The binder covers a patch of short helices and loops on a carrier domain-containing protein from Streptomyces. This surface combines acidic side chains, glycine-containing loops with exposed backbone, and a cluster of hydrophobic residues. The binder is an antibody Fv, with each chain numbered sequentially, without an antibody numbering scheme. Every structure and outcome here comes from prediction, so real binding may differ.

Target: MPGRTPSSPSETPSADATPAGQQLARLCELFGQSLGTPCGPRDSLFDLGGDSLTVTRLISSVHRELAAELTFQDVIDHPSPHELAQLVGGAGRPPGDSP

Starting design: VH: EVQLVQSGAEVKKPGASVKVSCKASGYDIKRSAIYWVRQAPGQGLEWIGEINPGLGYRNFNEKFKSRATLTVDTSTSTAYLELSSLRSEDTAVYYCARKSPLNYWGQGTLVTVSS VL: DIQMTQSPSSLSASVGDRVTITCKASQNIYSLLAWFQQKPGKAPKGLIRSASTLESGVPSRFSGSGSGTDFTLTISSLQPEDFATYYCQQTLSTPYTFGQGTKVEIK

Computed backbone of the complex, before any changes:
Amino acid sequence: MPGRTPSSPSETPSADATPAGQQLARLCELFGQSLGTPCGPRDSLFDLGGDSLTVTRLISSVHRELAAELTFQDVIDHPSPHELAQLVGGAGRPPGDSP
Amino acid sequence: EVQLVQSGAEVKKPGASVKVSCKASGYDIKRSAIYWVRQAPGQGLEWIGEINPGLGYRNFNEKFKSRATLTVDTSTSTAYLELSSLRSEDTAVYYCARKSPLNYWGQGTLVTVSS
Amino acid sequence: DIQMTQSPSSLSASVGDRVTITCKASQNIYSLLAWFQQKPGKAPKGLIRSASTLESGVPSRFSGSGSGTDFTLTISSLQPEDFATYYCQQTLSTPYTFGQGTKVEIK
Repeated sequence: MPGRTPSSPSETPSADATPAGQQLARLCELFGQSLGTPCGPRDSLFDLGGDSLTVTRLISSVHRELAAELTFQDVIDHPSPHELAQLVGGAGRPPGDSP
Repeated sequence: EVQLVQSGAEVKKPGASVKVSCKASGYDIKRSAIYWVRQAPGQGLEWIGEINPGLGYRNFNEKFKSRATLTVDTSTSTAYLELSSLRSEDTAVYYCARKSPLNYWGQGTLVTVSS
Repeated sequence: DIQMTQSPSSLSASVGDRVTITCKASQNIYSLLAWFQQKPGKAPKGLIRSASTLESGVPSRFSGSGSGTDFTLTISSLQPEDFATYYCQQTLSTPYTFGQGTKVEIK
């Protein structure tokens, strides 16, 4: 078989080290700050007790920290850090494929 | 295992105060808001208010705002509802609950207000 | 305050029946609605969050649907243990108001 390096630990960065992984981690932090409790990448804001005020705080913090404009409906439709990250900026990901 | 365990039944006279405790175990009490709900005999559920220890805020149903005090002692993992100036219509079972997930309610505390 | 109106206030049904309970909000609450079951002498038990998401351990015969102002709880095949009172609650904004309840009685 052709000589590909089959594995190089430094060559395969973790999801946390990529620009998308860094944005996701930041969104988890902003969600947690808006909720007052830790929030994982796939946790729904509303499953953790988020309400209209939480959504308002999140929109403000995303605008301030990530320079992204969100509507209330955007958060309703994308209520987890993972879902919202895909809306805010899908840098380096192929959106037309299955998730 | 997550549990919310409330203090025992109370009998009070009109004009007195009552303080109901709600001890949380199996999780960090700062992780979720605790809210309080009451139910008069044969009646529905009435939301009283909430306290969020993580964000440090309280919200009240306006009906109770002048008479209700919500506190949390994080060192004992215990939430408290104090209701003052009691009237006979305050006779109810008082529940504490985690705001999320919906599965965690205290067992209820019957408060009876009678002359 | 957001008003939550349930209907019917009570119903009687047989084991195996499909039961439908409705809940109407006085304004758009999106999908931010919860359903609770309460048996006599017990604390309420959360069944459904966010209009349609079952809480852990809730039997699959329970389902929720709706968005905006009109919501439905369905029990697809009523069981004897489903004798209870059911409440909806809006979770959009404080005060988190409950509906007045629907009592389900088993014939």

At the outset, heavy-chain Leu55 rests on the target's Leu35 and Gly36, while heavy-chain Lys99 and Ser100 hydrogen-bond to the backbone of its Gly49 and Asp47. Light-chain Tyr30, Leu32 and Leu92 cover the target's Phe46, Phe72 and Ile76. Light-chain Arg49 and Tyr96 engage its Asp47 and Asp51. From here on, residues without a chain label belong to the target.

The first candidate has glutamate in place of heavy-chain Leu55, histidine in place of light-chain Arg49 and asparagine in place of light-chain Tyr96. Computed binding goes down sharply. The packing on Leu35 and Gly36, the salt bridge to Asp47 and the hydrogen bond to Asp51 all disappear. The binder shifts and finds other contacts, which apparently cannot compensate.

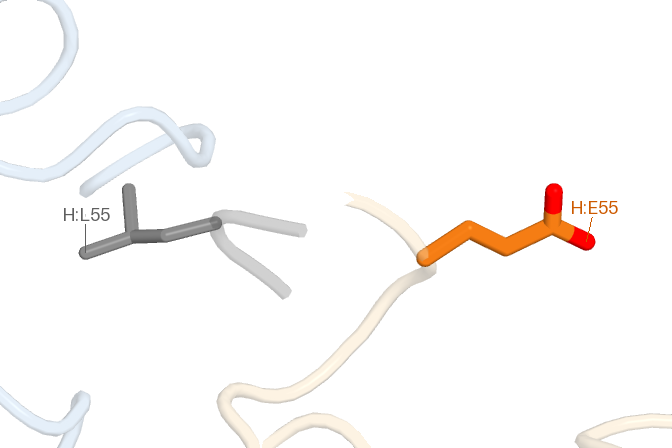
Glutamate in place of heavy-chain Leu55, with the old binder overlaid on the new pose; old side chains are gray, new ones orange and target residues blue, though none is near enough to appear here. In every panel, a dashed line is a polar contact in that particular model; the discussion ignores those that don't recur across predictions.

With arginine in place of heavy-chain Pro101, the modelled interaction gets stronger. Proline had no steady contact, whereas arginine grazes Asp47, although heavy-chain Ser100 loses its hydrogen bond. These contacts explain little, but a positive charge plausibly suits the acidic surroundings. This becomes the best design so far.

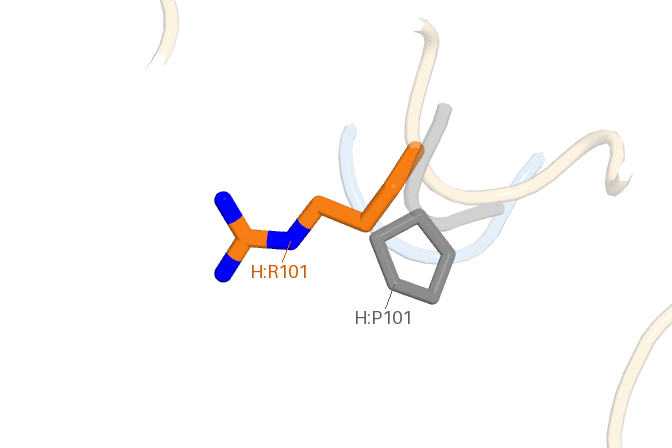
Arginine in place of heavy-chain Pro101, with no target residue near enough to draw.

Lysine in place of heavy-chain Arg31 and isoleucine in place of light-chain Leu92 leave computed binding about level. Lysine keeps the contacts with Thr37 and Pro38, and isoleucine those with Ser52 and Phe72. The hydrogen bonds at both positions use the binder's backbone, which may explain the tolerance. Heavy-chain Arg101 gains a salt bridge to Asp43, but neither mutation is kept.

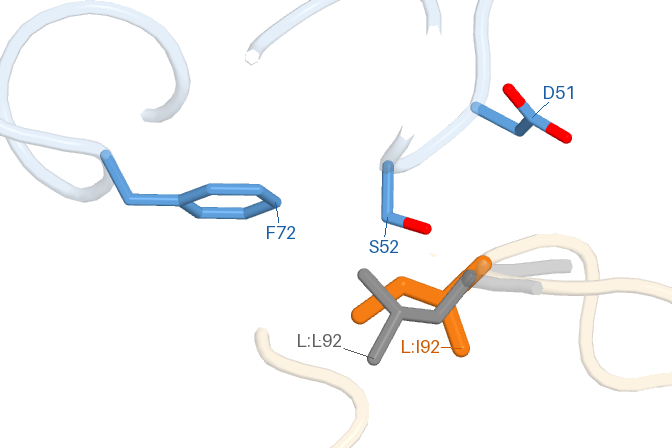
Isoleucine in place of light-chain Leu92, beside Asp51, Ser52 and Phe72.

Next come isoleucine in place of heavy-chain Leu55, tyrosine in place of light-chain Leu32 and lysine in place of light-chain Arg49. The candidate is much less likely to bind, by the model, and has no reliable pose. The original residues touched Leu35, Gly36, Phe46, Ile76 and Asp47, so even chemically modest changes may disturb several footholds at once.

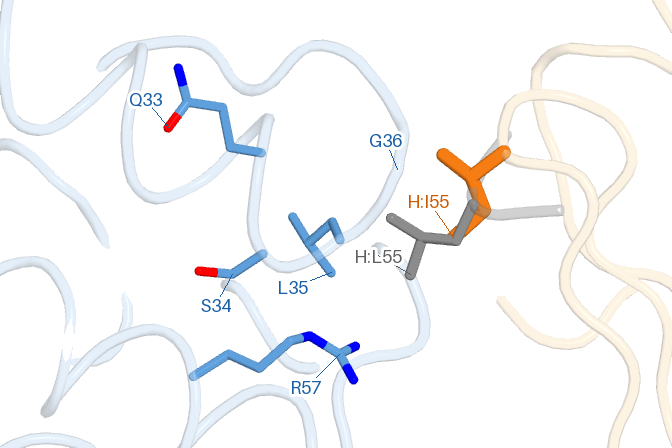
Isoleucine in place of heavy-chain Leu55, overlaid on the earlier pose near Leu35 and Gly36.

Isoleucine in place of heavy-chain Leu55, now with arginine in place of light-chain Leu92, is predicted to bind far worse. Again the binder cannot be placed with confidence. Isoleucine branches closer to the backbone than leucine and may fit poorly on Leu35, while arginine would bring charge beside Phe72. Either could be responsible.

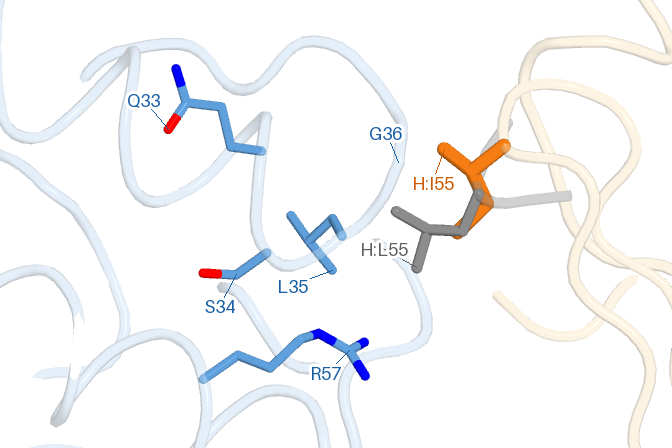
Isoleucine in place of heavy-chain Leu55, set on the earlier pose beside Ser34, Leu35 and Gly36.

Proline in place of light-chain Thr94 underperforms in silico. Both residues only brush Asp51, and heavy-chain Lys99 and Arg101 even gain salt bridges to Asp51 and Asp43. The contacts do not account for the decline.

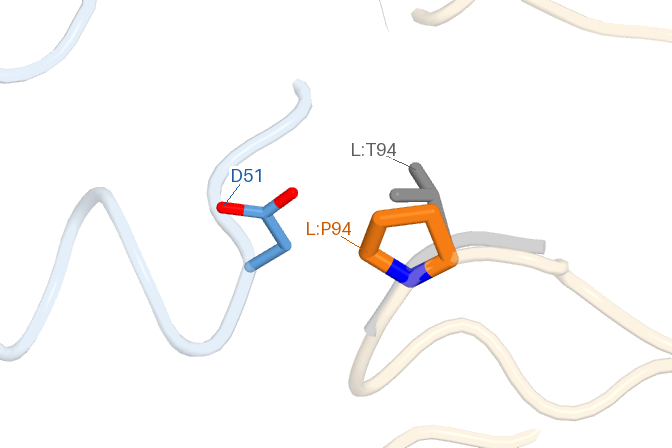
Proline in place of light-chain Thr94, near Asp51.

With glycine in place of heavy-chain Ser100 and arginine in place of light-chain Tyr30, the modelled interaction gets much weaker and the pose becomes uncertain. Glycine removes the side chain at a position that touched Leu48. Arginine is probably a poor substitute for an aromatic ring lying on Phe72 and Ile76.

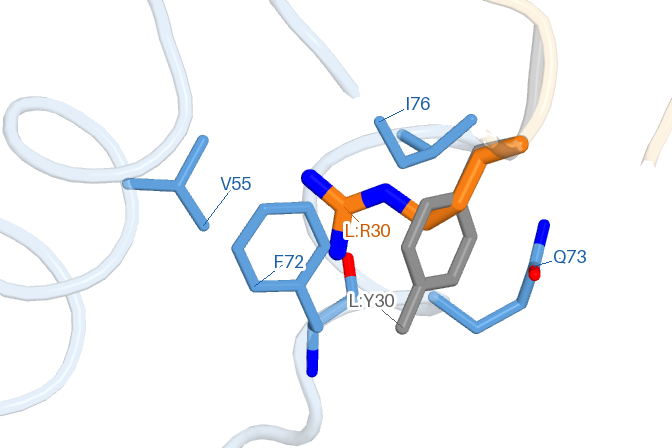
Arginine in place of light-chain Tyr30, overlaid on the earlier pose near Phe72, Gln73 and Ile76.

Another candidate carries glutamine in place of heavy-chain Arg31 and isoleucine in place of light-chain Tyr30. Computed binding goes down steeply. Glutamine preserves the contacts with Thr37 and Pro38, but isoleucine reaches Ile76 without Phe72. Light-chain Leu32 also loses Ile76, and light-chain Leu92 loses Phe72, suggesting that the ring supports the packing of its neighbors.

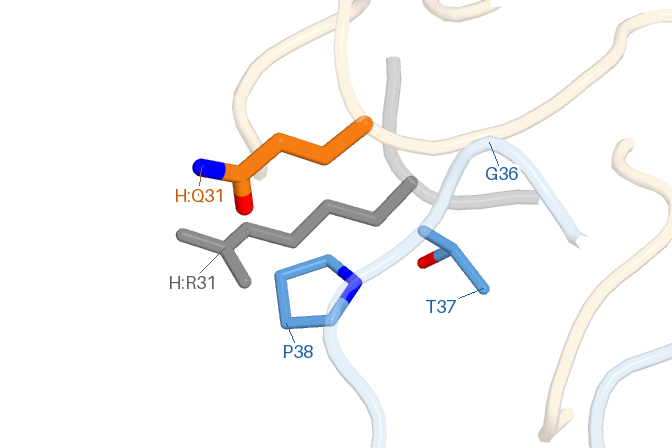
Glutamine in place of heavy-chain Arg31, beside Gly36, Thr37 and Pro38.

Tyrosine in place of heavy-chain Leu55, together with asparagine in place of light-chain Ser93, is predicted to bind worse. Asparagine turns a glancing contact with Ser52 into a hydrogen bond, but the bulky tyrosine finds no steady hold on Leu35 or Gly36. The lost packing seems to outweigh the new bond.

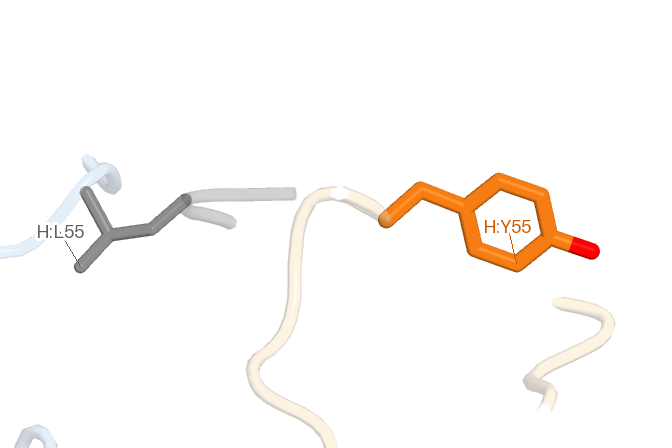
Tyrosine in place of heavy-chain Leu55, with the old binder overlaid on the new pose and no target residue in range.

Now take threonine in place of heavy-chain Leu55, leucine in place of light-chain Ser31 and arginine in place of light-chain Tyr96. The modelled interaction gets weaker. Arginine trades the hydrogen bond to Asp51 for a salt bridge, and the new leucine settles on Ile76 as light-chain Leu32 leaves it. The short threonine only skims Gly36, so giving up Leu35 is a plausible cost.

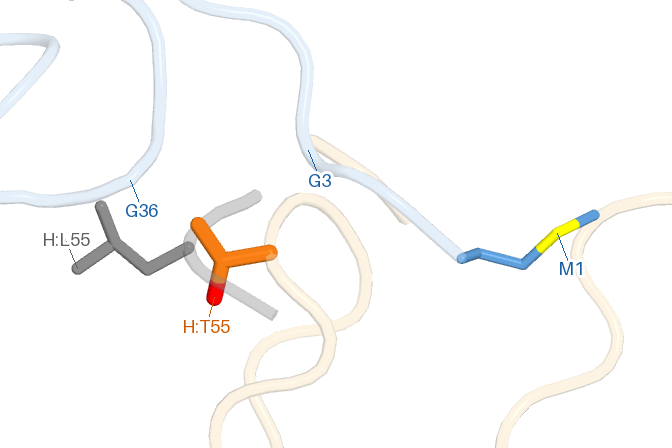
Threonine in place of heavy-chain Leu55, with the old binder overlaid on the new pose, near Met1, Gly3 and Gly36.

A candidate with arginine in place of light-chain Tyr30 and leucine in place of light-chain Thr94 is far less likely to bind, by the model. No dependable pose emerges. The threonine hardly touched Asp51, so suspicion falls mainly on losing the ring against Phe72 and Ile76, though that mutation is not isolated.

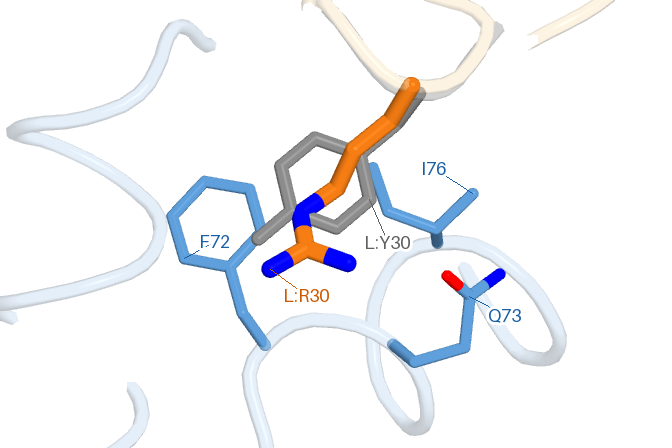
Arginine in place of light-chain Tyr30, set on the earlier pose beside Phe72, Gln73 and Ile76.

Given phenylalanine in place of light-chain Tyr30 and leucine in place of light-chain Ser93, the design underperforms in silico. Phenylalanine retains Phe72 and Ile76 and adds Gln73, while leucine presses more fully against Ser52. The contacts leave the drop unexplained; the missing hydroxyl or a greasy side chain beside polar Ser52 could matter.

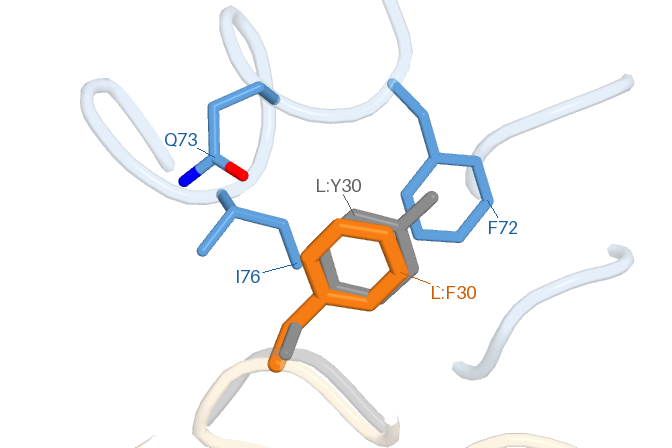
Phenylalanine in place of light-chain Tyr30, with Phe72, Gln73 and Ile76.

With aspartate in place of heavy-chain Arg31 and valine in place of light-chain Ile29, computed binding goes up. Aspartate keeps the backbone hydrogen bond to Thr37 but no longer lies against Pro38. Neither isoleucine nor valine steadily touches the target. Nothing in these contacts explains the gain, and both mutations enter the best design so far.

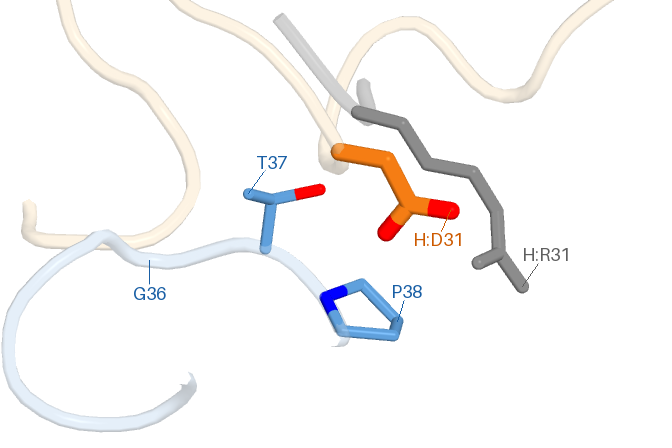
Aspartate in place of heavy-chain Arg31, beside Gly36, Thr37 and Pro38.

Threonine in place of heavy-chain Tyr57, phenylalanine in place of heavy-chain Leu102 and proline in place of light-chain Thr94 are predicted to bind about equally well as the best design so far. Threonine loses a faint contact with Arg57, phenylalanine stays clear of the target, and proline meets Leu53. Heavy-chain Lys99 gains a salt bridge to Asp51, while heavy-chain Ser100 leaves Leu48. The changes may cancel, and none is kept.

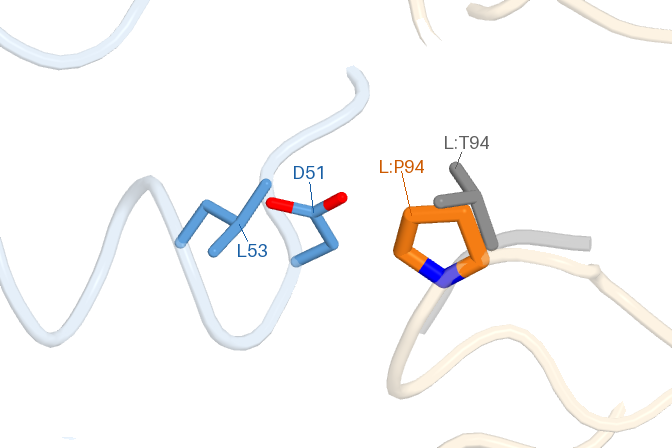
Proline in place of light-chain Thr94, near Asp51 and Leu53.

The next candidate has leucine in place of heavy-chain Asp31, glutamine in place of heavy-chain Lys99 and tyrosine in place of light-chain Leu32. It underperforms badly in silico, with no trustworthy pose. Glutamine removes the charged group that reached the Gly49 backbone, and tyrosine may be too large for the space beside Phe46 and Ile76. The separate effects remain unknown.

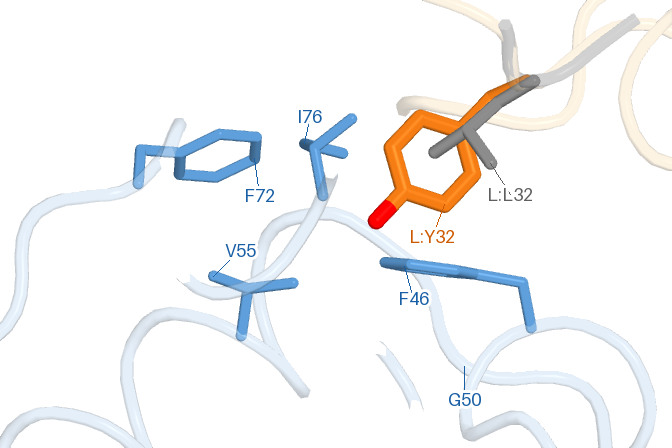
Tyrosine in place of light-chain Leu32, overlaid on the earlier pose near Phe46, Phe72 and Ile76.

Arginine in place of heavy-chain Asp31, alanine in place of heavy-chain Ser100 and proline in place of heavy-chain Arg101 make the modelled interaction weaker. Alanine still touches Leu48, and the restored arginine meets Pro38 but lacks the bond to Thr37. In the best design so far, heavy-chain Arg101 forms a salt bridge with Asp43, bonds backbone to backbone with Asp47 and rests on Leu48. Proline, with neither a charge nor a backbone NH, loses all of this, probably contributing to the decline.

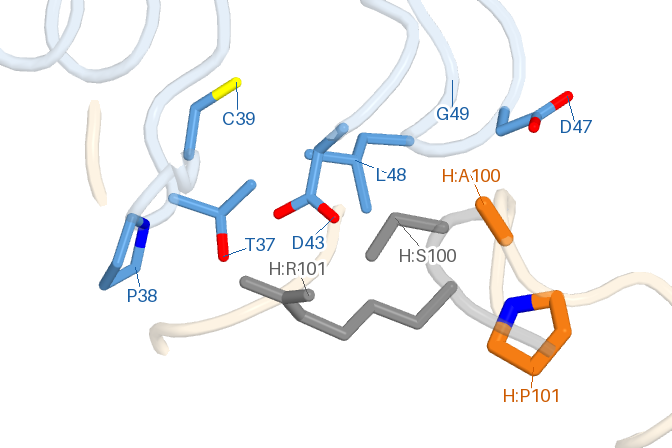
Alanine in place of heavy-chain Ser100 and proline in place of heavy-chain Arg101, near Asp43, Asp47 and Leu48.

With glutamate in place of heavy-chain Asp31 and asparagine in place of heavy-chain Gly54, computed binding holds roughly steady. Glutamate maintains the backbone bond to Thr37. Asparagine fits against Gly36, which glycine only grazed, and hydrogen-bonds to its backbone. The added contact brings no clear benefit, and the pair is set aside.

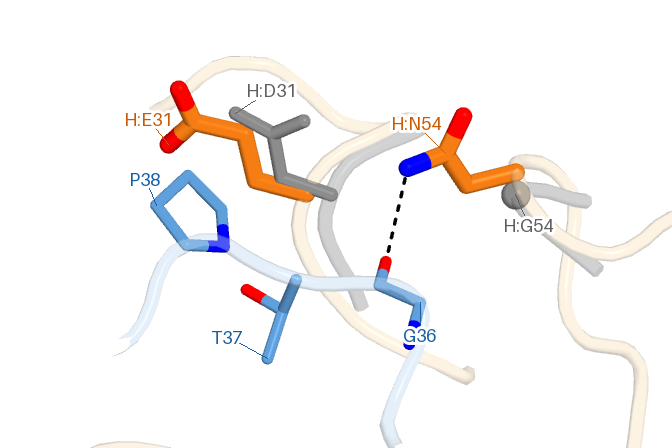
Glutamate in place of heavy-chain Asp31 and asparagine in place of heavy-chain Gly54, along Gly36, Thr37 and Pro38.

A candidate with threonine in place of heavy-chain Tyr57, threonine in place of heavy-chain Ser100 and glutamine in place of light-chain Glu55 outperforms the best design so far in silico. Heavy-chain Thr100 keeps the Leu48 contact, perhaps helped by its extra methyl group, while the other new residues make no steady contact. Heavy-chain Asp31 now meets Pro38, and heavy-chain Glu50 no longer sits close to the like-charged Asp51. Reduced repulsion may help, but the credit is shared, and all three mutations are kept.

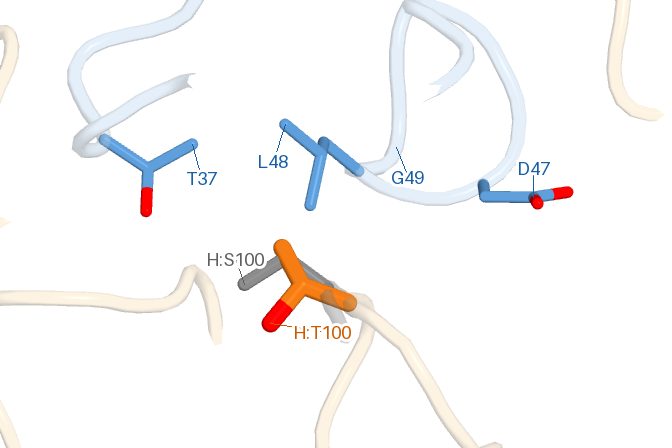
Threonine in place of heavy-chain Ser100, near Asp47, Leu48 and Gly49.

This is the best design overall, predicted to bind far better than the start and with a confidently modelled interface. It carries heavy-chain Asp31, Thr57, Thr100 and Arg101, plus light-chain Val29 and Gln55.

Final design: VH: EVQLVQSGAEVKKPGASVKVSCKASGYDIKDSAIYWVRQAPGQGLEWIGEINPGLGTRNFNEKFKSRATLTVDTSTSTAYLELSSLRSEDTAVYYCARKTRLNYWGQGTLVTVSS VL: DIQMTQSPSSLSASVGDRVTITCKASQNVYSLLAWFQQKPGKAPKGLIRSASTLQSGVPSRFSGSGSGTDFTLTISSLQPEDFATYYCQQTLSTPYTFGQGTKVEIK

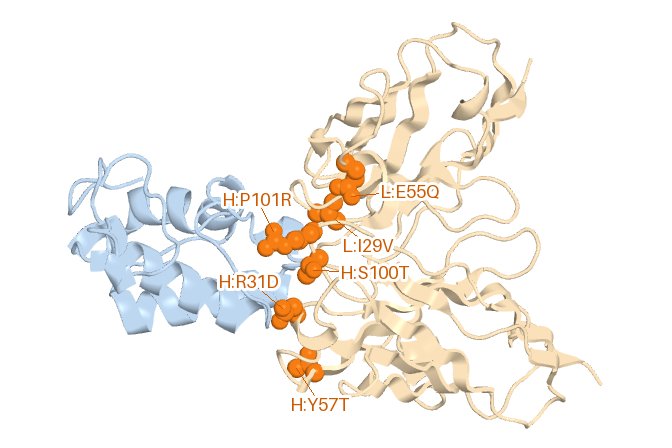
The final complex, with the target pale blue, the binder pale orange and side chains that differ from the start as orange spheres.

For this target, the predictions favor well-fitted hydrophobic side chains: light-chain Tyr30, Leu32 and Leu92 over Phe46, Phe72 and Ile76, and heavy-chain Leu55 on Leu35 and Gly36. They also favor positive or hydrogen-bonding partners for the acidic stretch, with heavy-chain Arg101 at Asp43, heavy-chain Lys99 at the Gly49 backbone, and light-chain Arg49 and Tyr96 at Asp47 and Asp51. A small side chain at heavy-chain position 100 suits Leu48, while heavy-chain position 31 binds Thr37 through its backbone and accepts several polar residues.

The predictions argue against replacing heavy-chain Leu55 or light-chain Tyr30, enlarging light-chain Leu32 to tyrosine, or returning to proline at heavy-chain position 101. Most of this evidence comes from combined mutations, but it points toward preserving the existing packing, since an extra hydrogen bond or salt bridge often fails to raise computed binding.